Student: What surface does this antibody Fv cover on its target, a DUF7718 domain-containing protein from a Chloroflexota bacterium?

Target: MRHVEFRRLLEDNIALRVEFDSERGRIIHFVAQLECQFDDDETWIAVVRYDTAHGYAHRDTMHPHQREEKTRMTMQDYNEAFTMAVNDIVGRRREYYRRYETWLKK

Starting Fv: VH: DVQLQESGPSLVKPSQTLSLTCSVTGDSVSNDHWSWIRKFPGNRLEYMGFVLMNGQAIYNPSLKSRISITRDTSKNQYYLDLNSVTTEDTATYYCANYNPEYWGQGTLVTVSA VL: DIVLTQSPATLSVTPGNSVSLSCRASQSVSDNLHWYQQKSHESPRLLIKYSSTLESGIPSRFSGSGSGTDFTLSINSVETEDFGMYFCQQTAQFPFTFGGGTKLEIK

Predicted complex (target, then binder):
């Protein structure tokens, strides 16, 4: 079993956090999470999280003042789900940042 | 037992591309994540980047415009390409897995006119 | 980037004595801190992973401790085969970084 766990800065205040275990080239479970810093606070806040908790791949959309929104991913292959999750986070990072920032000011 | 062996030139001229091959035995290159790490004169180590088992590569930002890490599962090898080298790229280059727990023997590459 | 500062840069020791090597991180790395040994003309060897977990095949005279920003590698009763360079590495945040190393040499 191989373990991967790291954070990667995408921009000064936006990071991707990755954690997964794999066996013989297949992901057993994963987390891919967008983390952001707002204002001058050094705290990293989870904004979007893809993971395989509960036995299937899903996306959690975090809200500062409401319960998170959970959306099931349609693909069953965790390797594909992980790849899509990373691509979504990297590609839409600024959209996710601005959306959460708007909710914070609510 | 997993073994890693670097191969490639020991001398490269400035502005050229440094190309290295890592041959992996004892496991499939598809079953792990693989990195390149270099050691400069003076004992400074730099983690250059890695390729995940899904084929996605992640590079040290200090090198991202010059570095490429790729693999060939049919040959059980992975590769480093480092473009536009200068004398500051003179180092011993190691292939390794992600952590790393397995290291190649290392190959000294000198960049000199 | 997370900077790892190792101290001392050189440590001279008589075999049989015990030593401690320090690694300090510029920000918290939790327990994602690993220790390597590199002897002359050899590749690095993993000694300790995740701050305190001894790698299989490494002698029990090696141990690691610490969390967050302050980490220690300890060698009880140093043997002549232990002389060489020691590096810490963090894997909490990419790019993964190494400390500048501590040279352990015979006194």

Tutor: It covers strands near the N-terminus, a loop and one face of a helix, where hydrophobic side chains lie among arginines. Every structure and outcome here is a prediction, with no measured affinity behind it. Binder residues carry H: for the heavy chain or L: for the light, and target residues have no prefix. Numbering is sequential along each chain. Each step is compared with the best design so far, the reference.

Student: Does H:I58F show enhanced predicted affinity over the starting design?

Tutor: Yes, enhanced, and it becomes the reference. In CDR-H2, both isoleucine and phenylalanine rest against Phe6 and Arg8. The partners are unchanged, so the ring may simply fit better against an aromatic neighbour and arginine's flat guanidinium group.

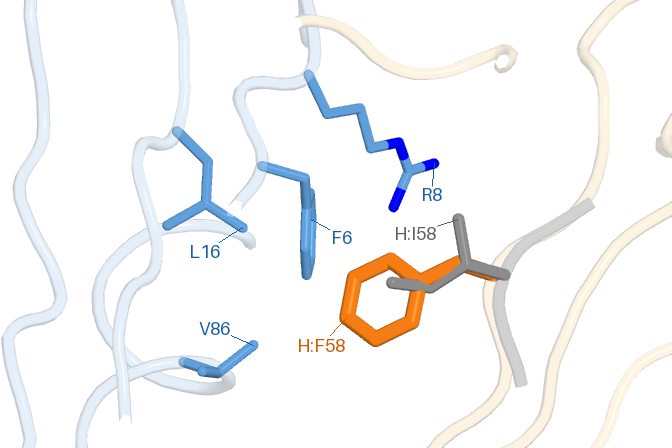
H:I58F, with the old side chain gray, the new one orange and target residues, including Phe6 and Arg8, blue. Here and below, any dashes link polar atoms that lie close in one sampled model; only those that persist from model to model count as bonds in the text.

Student: Would you tag H:M53V as better, worse or a tie?

Tutor: Better in the prediction, and it is kept. Methionine in this CDR-H2 position stretches across Ser22, Gly25, Arg26 and Ile27. Valine touches only Gly25, while neighbouring H:Asn54 gains contact with Phe82. A compact side chain may let the loop settle closer to the helix.

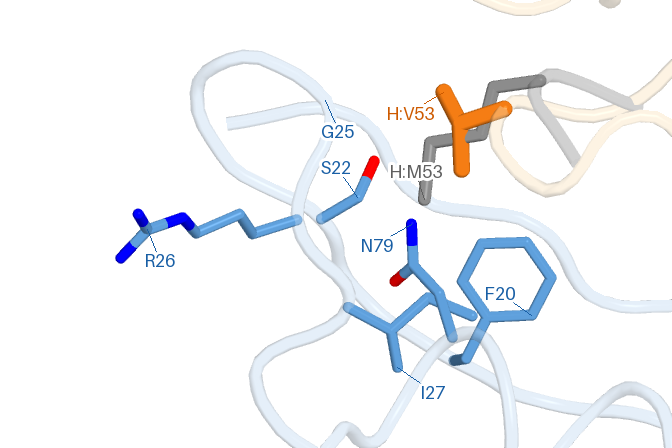
H:M53V beside Ser22, Gly25, Arg26 and Ile27.

Student: How does H:N54D affect the bound state?

Tutor: The modelled bound state is essentially unaltered, so the reference stays. Aspartate keeps asparagine's Phe82 contact and hydrogen bond to Thr83. It also reaches Asn79, but H:Gln56 loses its hydrogen bond to Asn87, perhaps offsetting that gain.

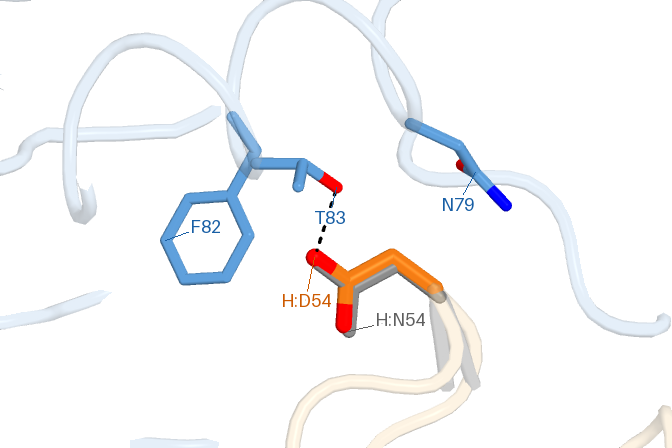
H:N54D beside Asn79, Phe82 and Thr83.

Student: Does H:N54S enhance predicted affinity?

Tutor: No, it diminishes it. Serine touches Asn79 but gives up both Phe82 and the Thr83 hydrogen bond. It is probably too short to reach what asparagine and aspartate both can, and asparagine stays.

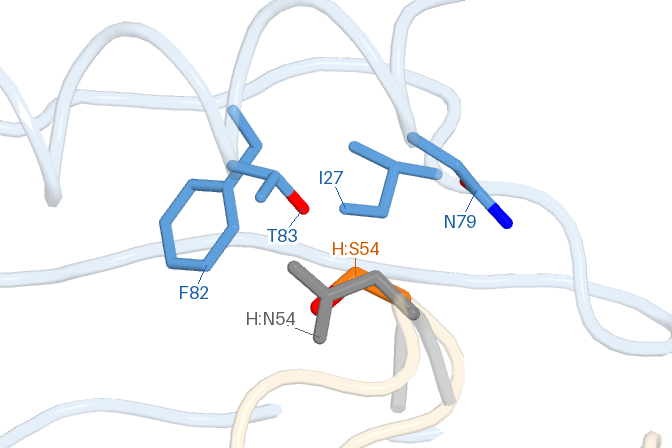
H:N54S with Asn79, Phe82 and Thr83.

Student: Better, worse or a tie for H:H33N?

Tutor: Better, as computed, and it joins the reference. Histidine in CDR-H1 lies against Val4 and Phe20. Asparagine keeps only Val4, while H:Val53 gains Ile27. Removing the ring may give CDR-H2 room to seat itself.

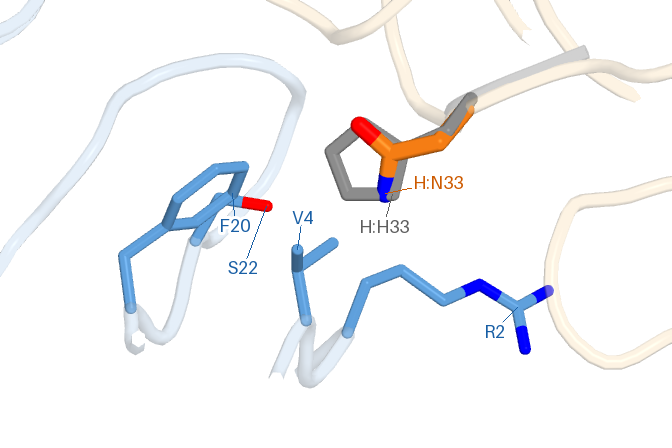
H:H33N near Val4 and Phe20.

Student: What is the impact of L:Q93E on the bound state?

Tutor: Its predicted stability is about the same, so glutamine stays. This CDR-L3 glutamine hydrogen-bonds to Arg7 and touches Leu9. Glutamate forms a salt bridge with Arg7 but loses Leu9, apparently an even trade.

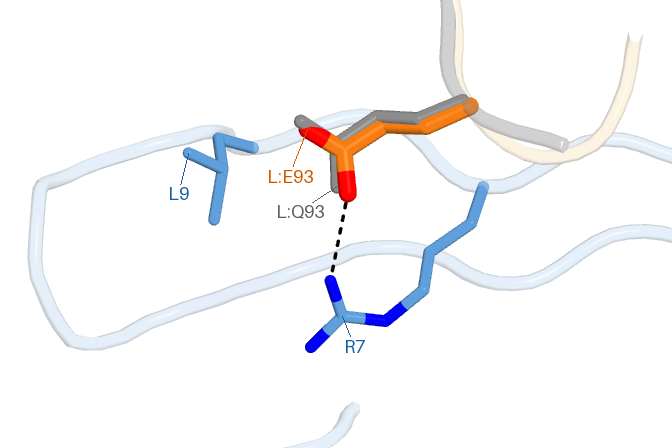
L:Q93E beside Arg7 and Leu9.

Student: Is affinity expected to rise with H:Y102D?

Tutor: No, it is comparable, and the mutation is left out. The CDR-H3 tyrosine only grazes Arg2, and aspartate makes no lasting contact. Arg2 exchanges its salt bridge with H:Glu101 for one with H:Asp27, and L:Phe94 picks up Arg8, with no evident net benefit.

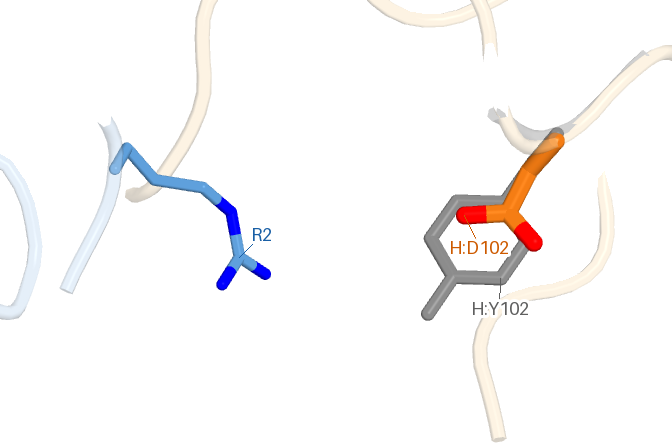
H:Y102D with Arg2.

Student: Which tag does L:Y50Q get?

Tutor: A predicted tie, leaving the reference unchanged. The CDR-L2 tyrosine just brushes His3, and glutamine has no consistent partner, so there is probably little to lose.

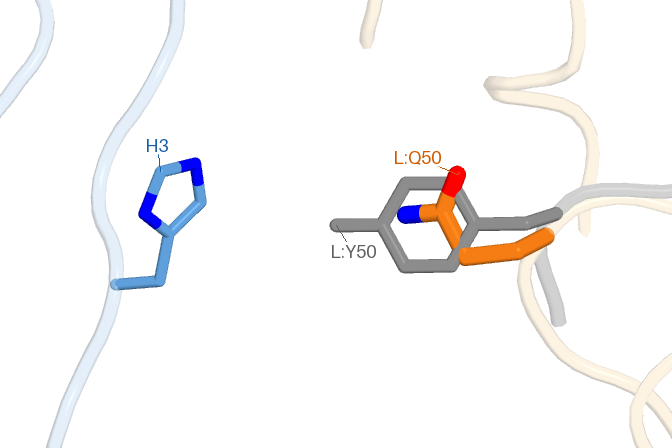
L:Y50Q with His3.

Student: How would you characterise the bound state with H:V53H?

Tutor: It is destabilised in the model, so valine stays. By now valine nestles against Phe20, Gly25 and Ile27. Histidine keeps these and adds a hydrogen bond to the Gly25 backbone, but H:Asn54 loses Asn79 and Phe82. The larger, more polar ring may push its neighbour off the helix.

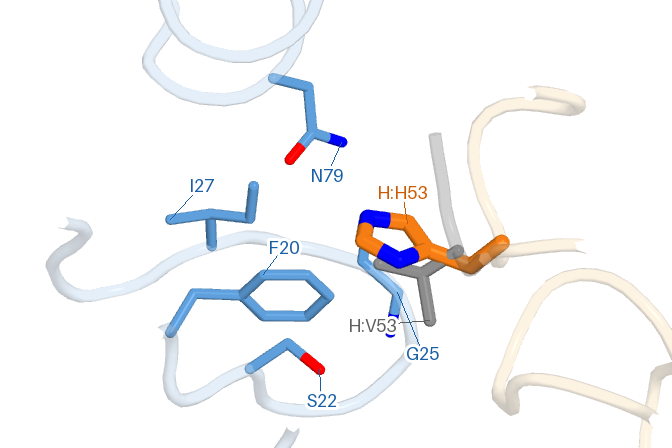
H:V53H among Phe20, Gly25, Ile27 and Asn79.

Student: Does H:E101D improve computed affinity?

Tutor: No, it is comparable, and glutamate is retained. Shortening this CDR-H3 side chain removes its salt bridge with Arg2 and leaves no stable contact. That bridge therefore seems dispensable.

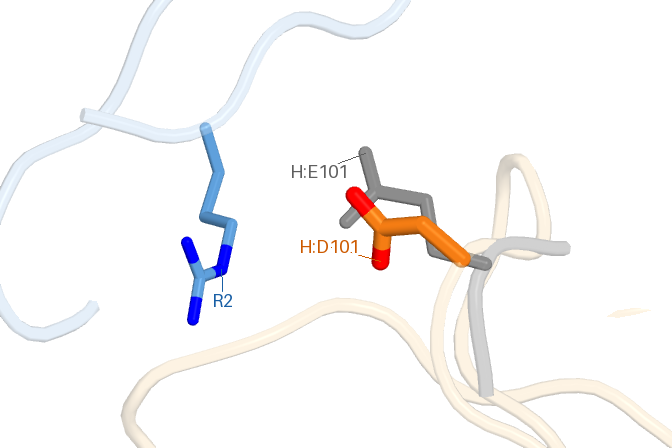
H:E101D with Arg2.

Student: Is H:F58W better, worse or a tie?

Tutor: A tie in the prediction, so phenylalanine remains. Tryptophan keeps Phe6 and Arg8 and extends to Leu16 and Val86. Either aromatic ring seems to suit this position, though the contacts do not explain why the extra reach brings nothing.

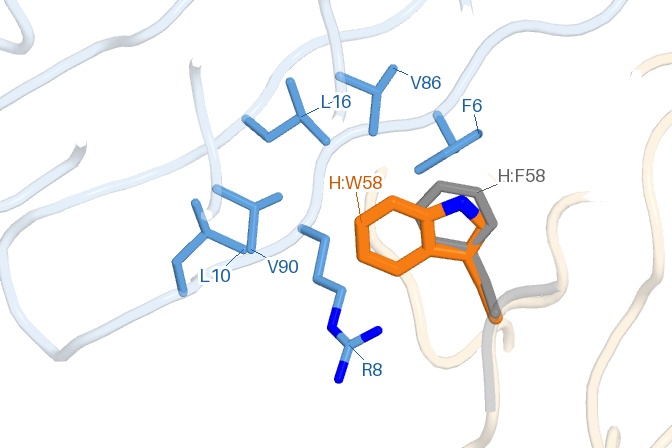
H:F58W among Phe6, Arg8, Leu16 and Val86.

Student: What does H:D32S do to the bound state?

Tutor: It is predicted to destabilise it, and aspartate stays. This CDR-H1 aspartate lies against Arg2 and forms a salt bridge with it, whereas serine offers only a hydrogen bond. Arg2 also switches from H:Glu101 to H:Asp27. Since the same switch accompanies a tie in the H:Y102D step, the lost charge and packing at H:32 are the likelier cause.

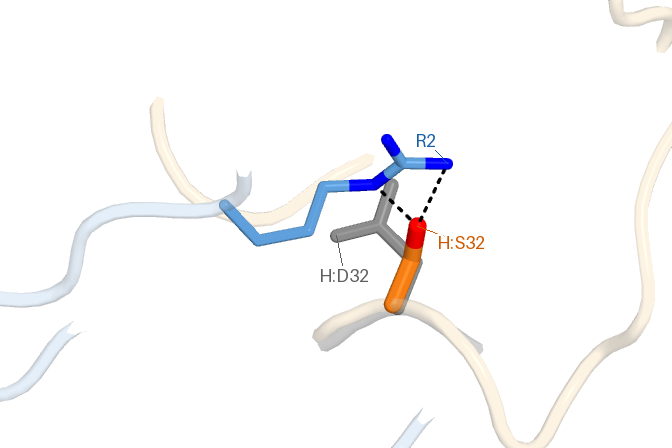
H:D32S beside Arg2.

Student: Does H:Q56M show higher predicted affinity than the reference?

Tutor: No, comparable, and it is not adopted. Methionine preserves this CDR-H2 glutamine's contacts with Thr83 and Val86 but drops the hydrogen bond to Asn87. That bond may be worth little, or hydrophobic burial may compensate.

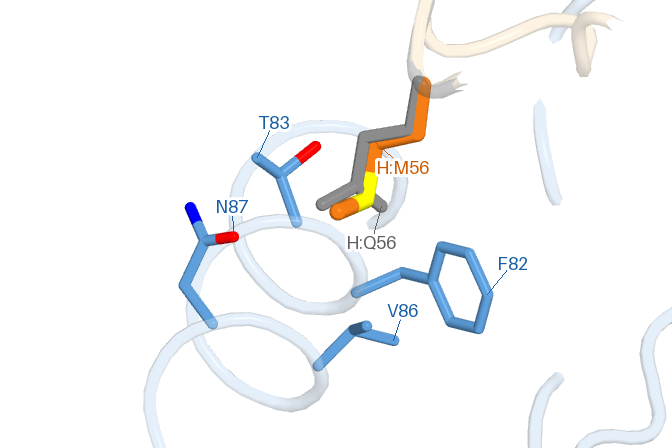
H:Q56M beside Thr83, Val86 and Asn87.

Student: How would you tag H:V53T?

Tutor: Worse, as modelled, so the reference stands. Threonine keeps Phe20 and Gly25 and hydrogen-bonds to the Gly25 backbone, but loses Ile27. Its shape is close to valine's, suggesting that a methyl suits this spot better than a hydroxyl. As with histidine, the added bond does not appear to repay its cost.

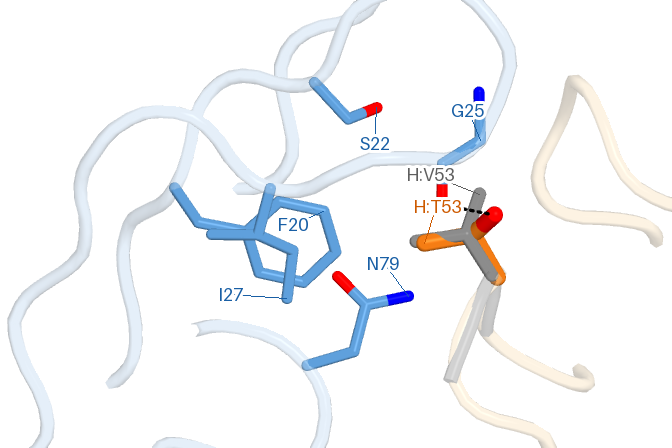
H:V53T among Phe20, Gly25 and Ile27.

Student: How does the bound state respond to H:S30G?

Tutor: It is practically unaltered in the prediction, and serine stays. Either residue at this CDR-H1 position only skims Gly25, so the side chain probably contributes little.

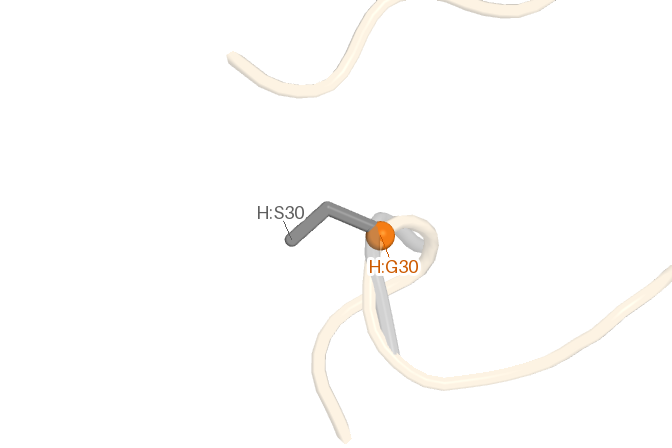
H:S30G, with no target residue close enough to be drawn.

Student: Which design is best overall?

Tutor: The one carrying H:H33N+H:M53V+H:I58F. It is predicted to be far better than the start, and its interface is modelled with confidence.

Final Fv: VH: DVQLQESGPSLVKPSQTLSLTCSVTGDSVSNDNWSWIRKFPGNRLEYMGFVLVNGQAFYNPSLKSRISITRDTSKNQYYLDLNSVTTEDTATYYCANYNPEYWGQGTLVTVSA VL: DIVLTQSPATLSVTPGNSVSLSCRASQSVSDNLHWYQQKSHESPRLLIKYSSTLESGIPSRFSGSGSGTDFTLSINSVETEDFGMYFCQQTAQFPFTFGGGTKLEIK

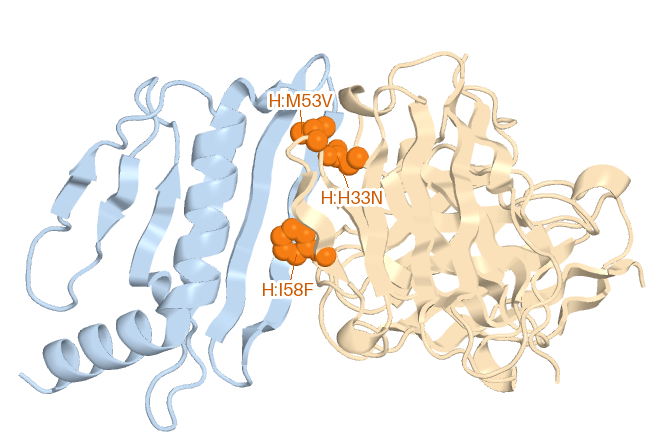
The final complex, with the target pale blue, the binder pale orange and the side chains of H:H33N+H:M53V+H:I58F as orange spheres.

Student: What does this target want from a binder?

Tutor: The predictions favour an aromatic ring at H:58 against Phe6 and Arg8, a compact nonpolar residue at H:53 against Phe20, Gly25 and Ile27, and asparagine over histidine at H:33 beside Val4. They also favour aspartate at H:32 for Arg2, and asparagine or aspartate at H:54 to reach Phe82 and Thr83.

Around these, H:Phe50 and L:Phe96 meet Phe6, H:Leu52 covers Val4, Phe20 and Phe82, and H:Tyr98 and L:Phe94 hydrogen-bond to the backbone of Glu5 and Arg7 respectively, although no step tests those positions.

The predictions argue against long or polar side chains at H:53 and against serine at H:32 or H:54. Changing residues that scarcely meet the target makes little computed difference, and an extra hydrogen bond, salt bridge or larger ring is not in itself a gain.